A minibinder against the strand surface of a Kazal-like domain-containing protein

The surface covered in this study is a patch of strands and adjoining loops, where a tyrosine and several aliphatic side chains lie alongside acidic and polar ones. It belongs to a Kazal-like domain-containing protein from a Flavobacteriaceae bacterium, and the binder is a 64-residue miniprotein. All structures and binding outcomes here are computed predictions, and none has been tested by experiment.

Target sequence: MKKIILLFLFISFIFSCSNTDDVSKTPEIKGQYILQNVSCFCNLDNYDFTKNQLWFFPEQDLLVSKGDINDGIFISKPNEPSKFLIYDGVLTLNDNEREYTIEAKQNEIILSYIDNPNIADDEITYVFKKGNAEIECINPKAISIDTMCTKEYDPVCGCDGYTYSNPCVAKNYGVSSYKMGECSN

Starting binder sequence: MEYVFRDASGEVRAILDEDGDPLYVDEGRPLTFSQEQIRAIPDPKARILLRRFLKKYEEALAAQ

This is the structural model for those sequences.
Amino acid sequence: MKKIILLFLFISFIFSCSNTDDVSKTPEIKGQYILQNVSCFCNLDNYDFTKNQLWFFPEQDLLVSKGDINDGIFISKPNEPSKFLIYDGVLTLNDNEREYTIEAKQNEIILSYIDNPNIADDEITYVFKKGNAEIECINPKAISIDTMCTKEYDPVCGCDGYTYSNPCVAKNYGVSSYKMGECSN
Amino acid sequence: MEYVFRDASGEVRAILDEDGDPLYVDEGRPLTFSQEQIRAIPDPKARILLRRFLKKYEEALAAQ
């Protein structure tokens, strides 16, 4: 058996010249995406999907989900950054056993759950629309949801469009800027 | 722990460590796995490590 670690790294380093233009074909999956629909063999009547967001931070290889969708069925545990990989049209997360096909369009991504070959289950398809928030709105490395805050209700509207009970909670959820008061309903 | 990846004939094509670094890669031919082959691997961590390695491997080959 032989190792190729040095050859692999060496080749990658040597050919890392200036100006690689690989960005033009497929839209970069980056920043805020807001859930629009879920197709499943399940009961989601009257569910407001738009309370759920998926944030991609490709420069850090981090993904953050936000909202109240049951993360046992869907993407990942809310507000816990996961390392992600997109390879050959498949999204994977380091922290769970689920994989998704991922299609990117200009303002939309479509995720479809990939069946486990040892378990017969239904497909779940998620449609997300690109959101308008700046990627800097969420700092994934600042997320610390277990850090205690006062229970004071002093609401703020985060740049992500969520109302947080007070500024401490917003900061613990990685929100970098907010305005005082609840978000407009 | 080591993660062993075989082709359809049972030949070992790659071995990765727990961090996804290659311990062995078959140098005799280009390393390829289809999506179907990868999805057939029961261990989800093994699948994730293999996809991560294949991305780096293919990028290195394209840079030659």

The binder initially makes most of its contacts through its second helix, which faces target residues Y87, V90, E97 and E99 on the strands and N94 in a loop. Each step mutates the baseline, the best design up to that point. Mutated positions always belong to the binder.

The first step changes S to A at position 9, in a loop, and K to R at position 45, in the second helix. Neither original residue has a steady contact with the target. The variant is predicted to bind more strongly than the starting design and becomes the baseline. A9 makes no lasting contact, R45 only grazes target E97, and the binder shifts a little. These contacts do not explain the gain, and neither mutation can be credited alone.

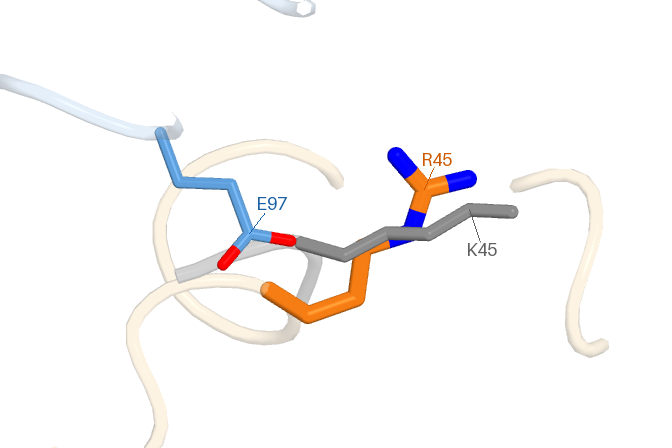
K to R at position 45 near target E97, with the old side chain in gray, the new one in orange and target residues in blue. The close-ups each come from a single predicted structure, whose polar contacts are dashed; the discussion ignores those that don't recur across predictions.

The next step changes R to Y at position 47 and L to K at position 54, both in the second helix. R47 forms a salt bridge with target E99, and L54 rests against target Y87. Predicted binding strength is far lower than for the baseline, which stays. No reliable binding arrangement emerges. Tyrosine cannot supply the positive charge, and lysine brings a charge to a hydrophobic contact, so either could be responsible.

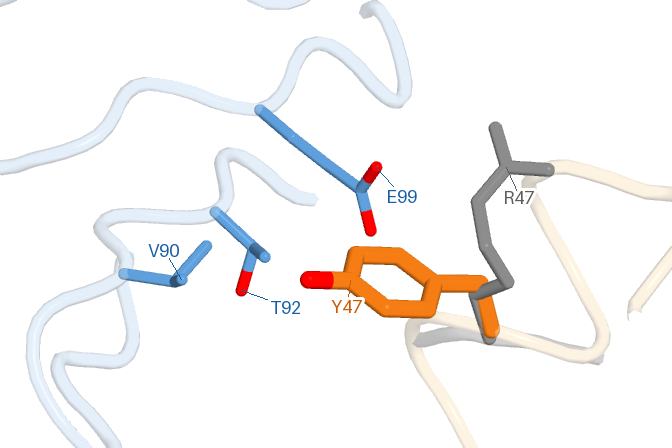
R to Y at position 47, overlaid on the baseline pose, with target V90, T92 and E99.

Another step changes R to F at position 47 and R to M at position 51. Both arginines pair with target E99, and R51, one helical turn along, also lies against target Y87 and V90. The mutant is expected to bind far less avidly than the baseline and is set aside. It has no convincing placement on the target. Two nonpolar side chains probably leave the E99 carboxylate without a partner.

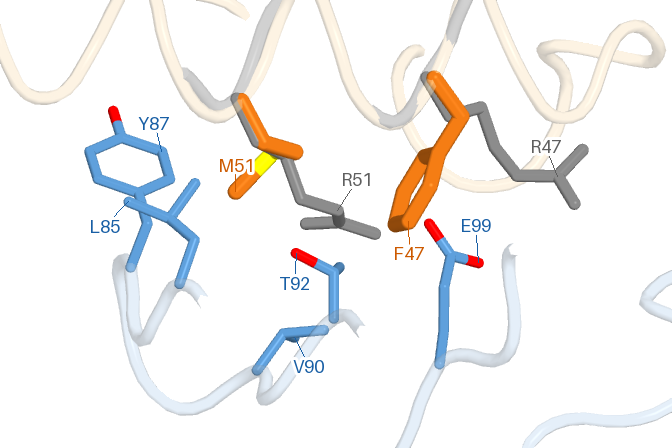
R to F at position 47 and R to M at position 51, overlaid on the baseline pose, with target L85, Y87, V90, T92 and E99.

R to K at position 47 is then combined with K to T at position 55. Besides the R47 bridge to target E99, this involves K55, which now lies along target L85 and Y87 and hydrogen-bonds to the backbone of I86. Compared with the baseline, the binder shows a large predicted loss of affinity and is dropped. Its position on the target is uncertain. Lysine keeps the charge but lacks arginine's forked hydrogen-bonding group, while threonine is much shorter than lysine; the two effects cannot be separated.

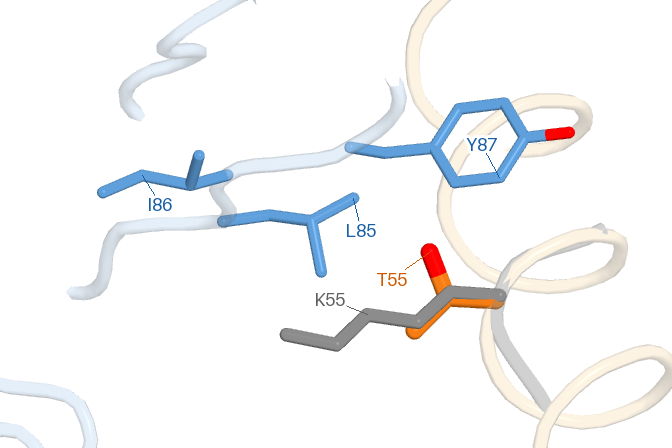
K to T at position 55, overlaid on the baseline pose, with target L85, I86 and Y87.

The following step changes R to K at position 52, a second-helix residue that only brushes target L85 and N94. In silico, this should raise affinity, and it is carried forward. K52 has just a faint contact with L85, but the binder shifts and its R45 gains a hydrogen bond to target N94. The benefit may therefore be indirect, arising from how the helix settles.

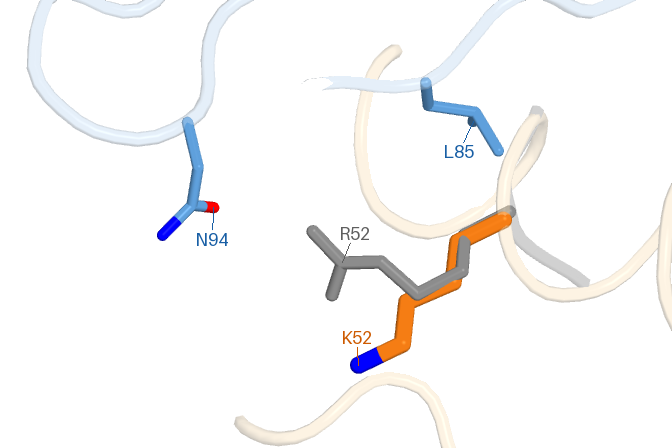
R to K at position 52, with target L85 and N94.

Next come R to Q at position 39, in the first helix, and I to L at position 48, in the second. R39 touches target I114, and I48 sits against target T92 and E97. The variant appears in the model to bind more strongly than the baseline and replaces it. Q39 hydrogen-bonds to target E99, and L48 lies on T92 and N94. As the binder shifts, its R45 trades the bond to N94 for contact with E97. The added polar partner for E99 and the altered fit of leucine are both plausible contributors.

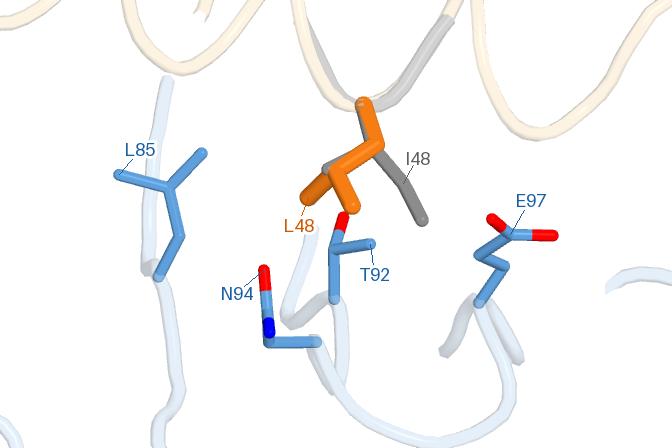
I to L at position 48, with the earlier binder overlaid on the new pose, beside target L85, T92, N94 and E97.

A single mutation follows, R to E at position 47, where arginine both presses against target E99 and pairs with its charge. Computed binding strength falls far below the baseline, and arginine is retained. The variant finds no dependable pose. With nothing else changed, the loss belongs to this position, most likely because a salt bridge gives way to repulsion between two carboxylates.

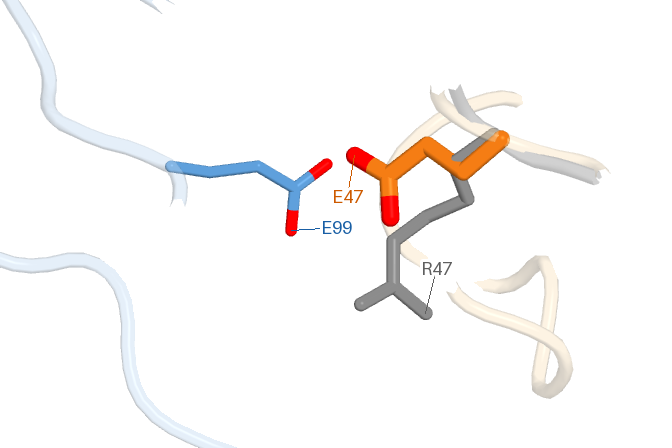
R to E at position 47, overlaid on the baseline pose, with target E99.

The next step changes M to E at position 1 and R to K at position 45. The binder's M1 has no steady target contact, while R45 now lies against target E97 and forms a salt bridge with it. The mutant is predicted to bind about as avidly as the baseline, which is kept. The binder moves slightly, E1 makes no stable contact, and K45 still touches E97 without the bridge. That particular salt bridge thus seems dispensable.

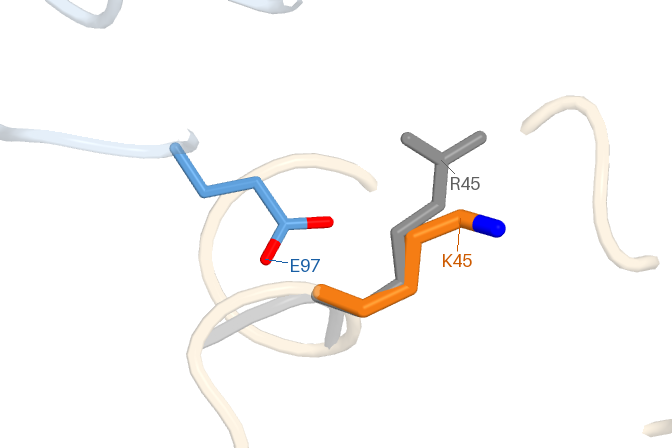
R to K at position 45, with the earlier binder overlaid on the new pose, beside target E97.

L to V at position 54 is paired with K to I at position 55. Both original residues contact target Y87, and K55 also touches L85 and bonds to the I86 backbone. Relative to the baseline, the modelled loss of affinity is large, and the pair is discarded. The nonpolar contacts survive, and binder I38, R51 and K52 even add some. However, the I86 hydrogen bond disappears, as does one from binder Q35 to the backbone of target D88. Those losses may contribute, as may placing two beta-branched residues, which favor helices less, side by side.

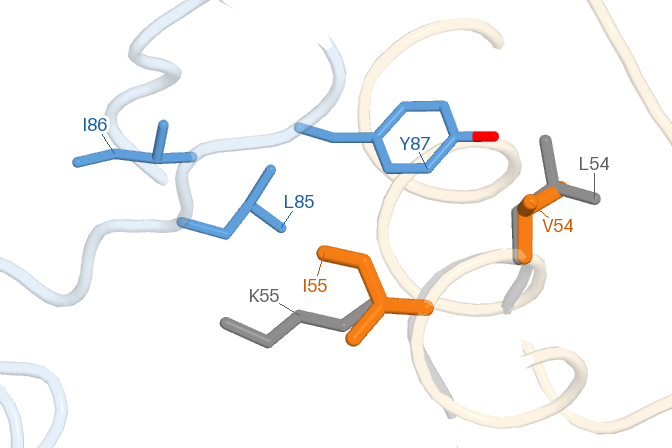
L to V at position 54 and K to I at position 55, with the earlier binder overlaid on the new pose, beside target L85, I86 and Y87.

Another step changes E to S at position 27 and L to Y at position 54. Loop residue E27, initially against target K2 and I4, no longer has a steady contact, and L54 rests on target Y87. In silico, the pair should lower affinity, so the baseline stands. S27 makes no lasting contact and Y54 still meets Y87. The binder shifts, its R45 gaining a hydrogen bond to target N94 and its Q35 losing hold of target D88. The bulkier ring may be what displaces it.

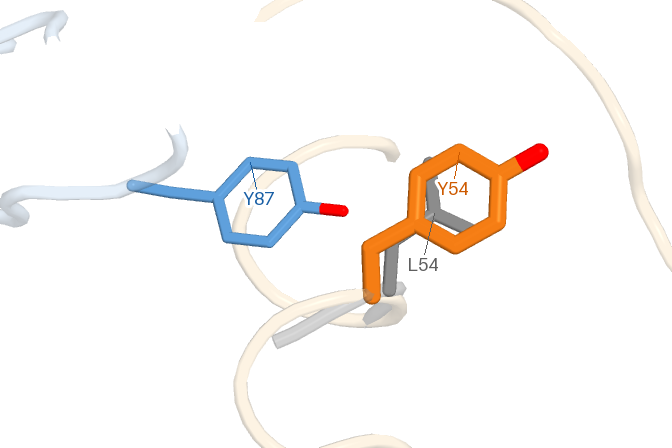
L to Y at position 54, with the earlier binder overlaid on the new pose, beside target Y87.

E to D at position 27 then shortens this loop residue, which has no persistent partner on the target. The variant is predicted to bind about as strongly as the baseline and is not adopted. D27 likewise makes no steady contact, though the pose shifts. A charge-preserving change outside the interface probably has little to act on.

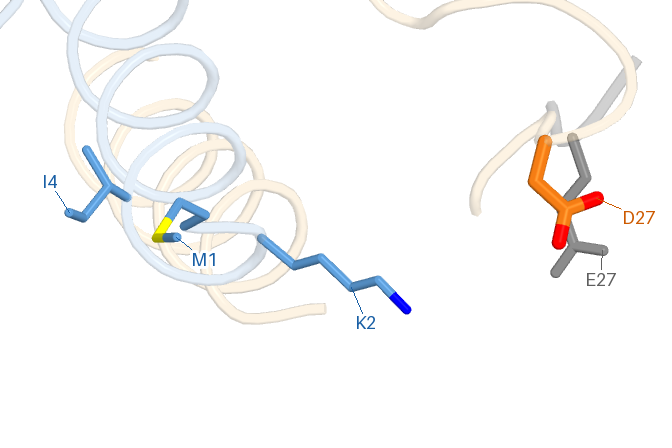
E to D at position 27, with target M1, K2 and I4.

The following step changes Q to D at position 39 and R to M at position 47. Both original residues engage target E99, by a hydrogen bond and a salt bridge respectively. Expected binding strength is far lower than for the baseline, and neither mutation is kept. No trustworthy complex is obtained. Removing a positive charge while adding a negative one probably makes the binder inhospitable to E99.

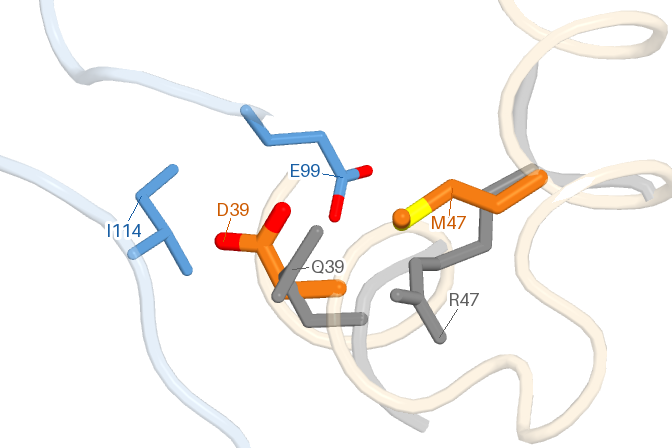
Q to D at position 39 and R to M at position 47, overlaid on the baseline pose, with target E99 and I114.

Next are L to F at position 48 and K to N at position 55. L48 covers target T92 and N94, while K55 spans target L85 and Y87 and bonds to the I86 backbone. The mutant is predicted to bind less avidly than the baseline, which remains. The new residues touch the same side chains, but the backbone bond is gone. The binder also shifts, losing the Q39 hydrogen bond and the close R47 packing at target E99, and the R45 packing at E97. The larger ring or the shorter reach of asparagine could be unseating the helix.

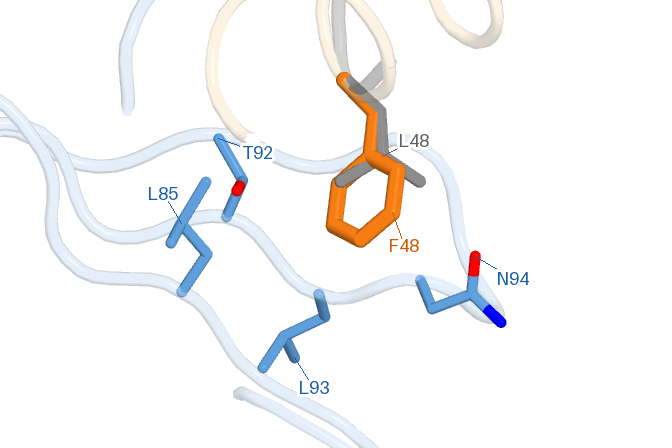
L to F at position 48, with the earlier binder overlaid on the new pose, beside target L85, T92, L93 and N94.

Q to M at position 35, in the first helix, comes with E to D at position 58, in the second. Q35 touches target D88 and V90 and hydrogen-bonds to both the side chain and backbone of D88. E58 lies against target Y87 and hydrogen-bonds to it. Compared with the baseline, the binder shows a predicted gain in affinity and takes its place. In a shifted pose, M35 contacts only V90, while D58 keeps both interactions with Y87. Methionine may suit the nonpolar valine, or the shorter acid may fit Y87 more snugly, enough to outweigh the lost hydrogen bonds.

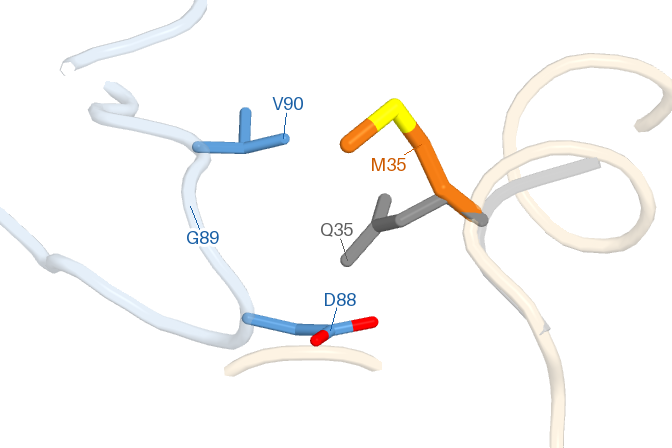
Q to M at position 35, with the earlier binder overlaid on the new pose, beside target D88, G89 and V90.

The next step changes L to I at position 48 and K to F at position 55. L48 sits on target T92 and N94, and K55 on L85 and Y87, now without its backbone bond. In silico, the pair should lower affinity sharply, and it is set aside. The binder adopts a different pose, with I48 against T92, E97 and E99, and F55 still on L85 and Y87. Isoleucine was tolerated in earlier baselines, which casts suspicion on the rigid, uncharged phenylalanine without isolating it.

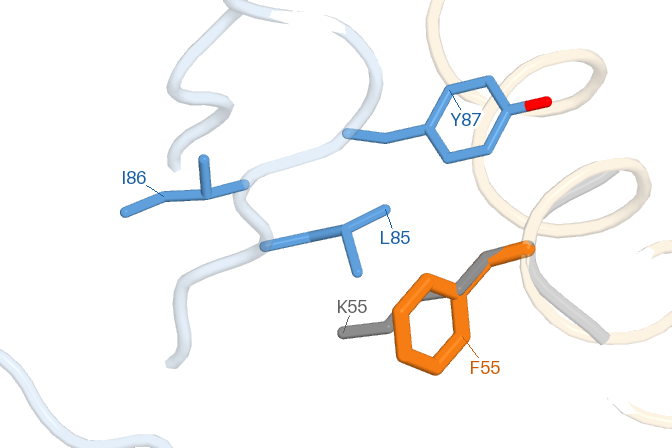
K to F at position 55, with the earlier binder overlaid on the new pose, beside target L85, I86 and Y87.

R to Q at position 45 then alters a residue that lies against target E97. The variant seems, by computation, to bind less strongly than the baseline, so arginine stays. Q45 scarcely reaches E97, and binder R47 loses its close packing against target E99. Since lysine was tolerated here, a long, positively charged side chain appears to matter more than arginine specifically.

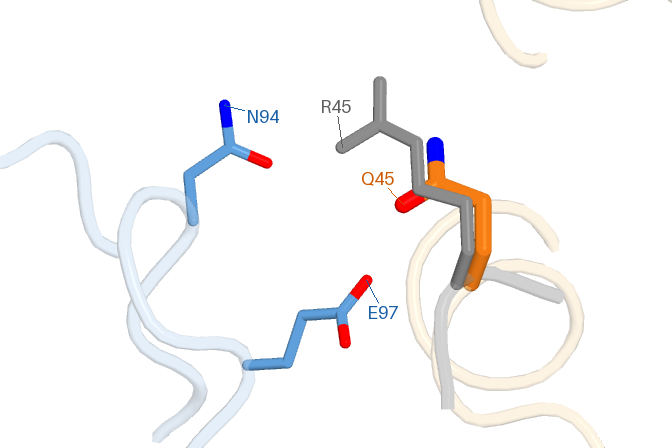
R to Q at position 45, with target N94 and E97.

The best design overall is the baseline established by the mutations at positions 35 and 58. It carries A9, M35, Q39, R45, L48, K52 and D58, has a confidently modelled interface, and is predicted to bind far better than the start.

Final binder sequence: MEYVFRDAAGEVRAILDEDGDPLYVDEGRPLTFSMEQIQAIPDPRARLLLRKFLKKYDEALAAQ

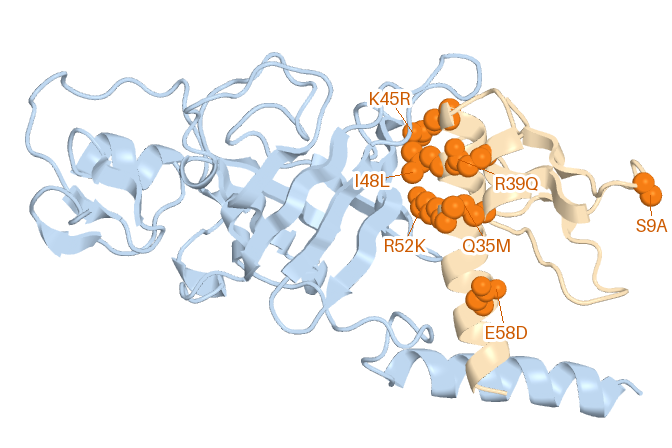
The final complex, with the target in pale blue, the binder in pale orange and side chains that differ from the start as orange spheres.

The predictions favor a helix that brings positive charge to the target's two strand glutamates. Binder R47 and R51 both pair with target E99, and R51 also covers Y87 and V90. Every variant lacking R47 loses a reliable pose, although only the glutamate replacement is tested alone. Position 45 favors arginine or lysine over glutamine beside target E97.

Around target Y87, the predictions favor leucine at binder position 54, a long lysine at 55 that also reaches target L85, and a hydrogen-bonding aspartate at 58. Leucine at 48 fits against target T92 and N94, and methionine at 35 against V90. Much of this evidence comes from paired mutations. Within that limit, the models argue against acidic or nonpolar residues facing E99, aromatic rings at 48, 54 or 55, and short or beta-branched replacements at 54 and 55.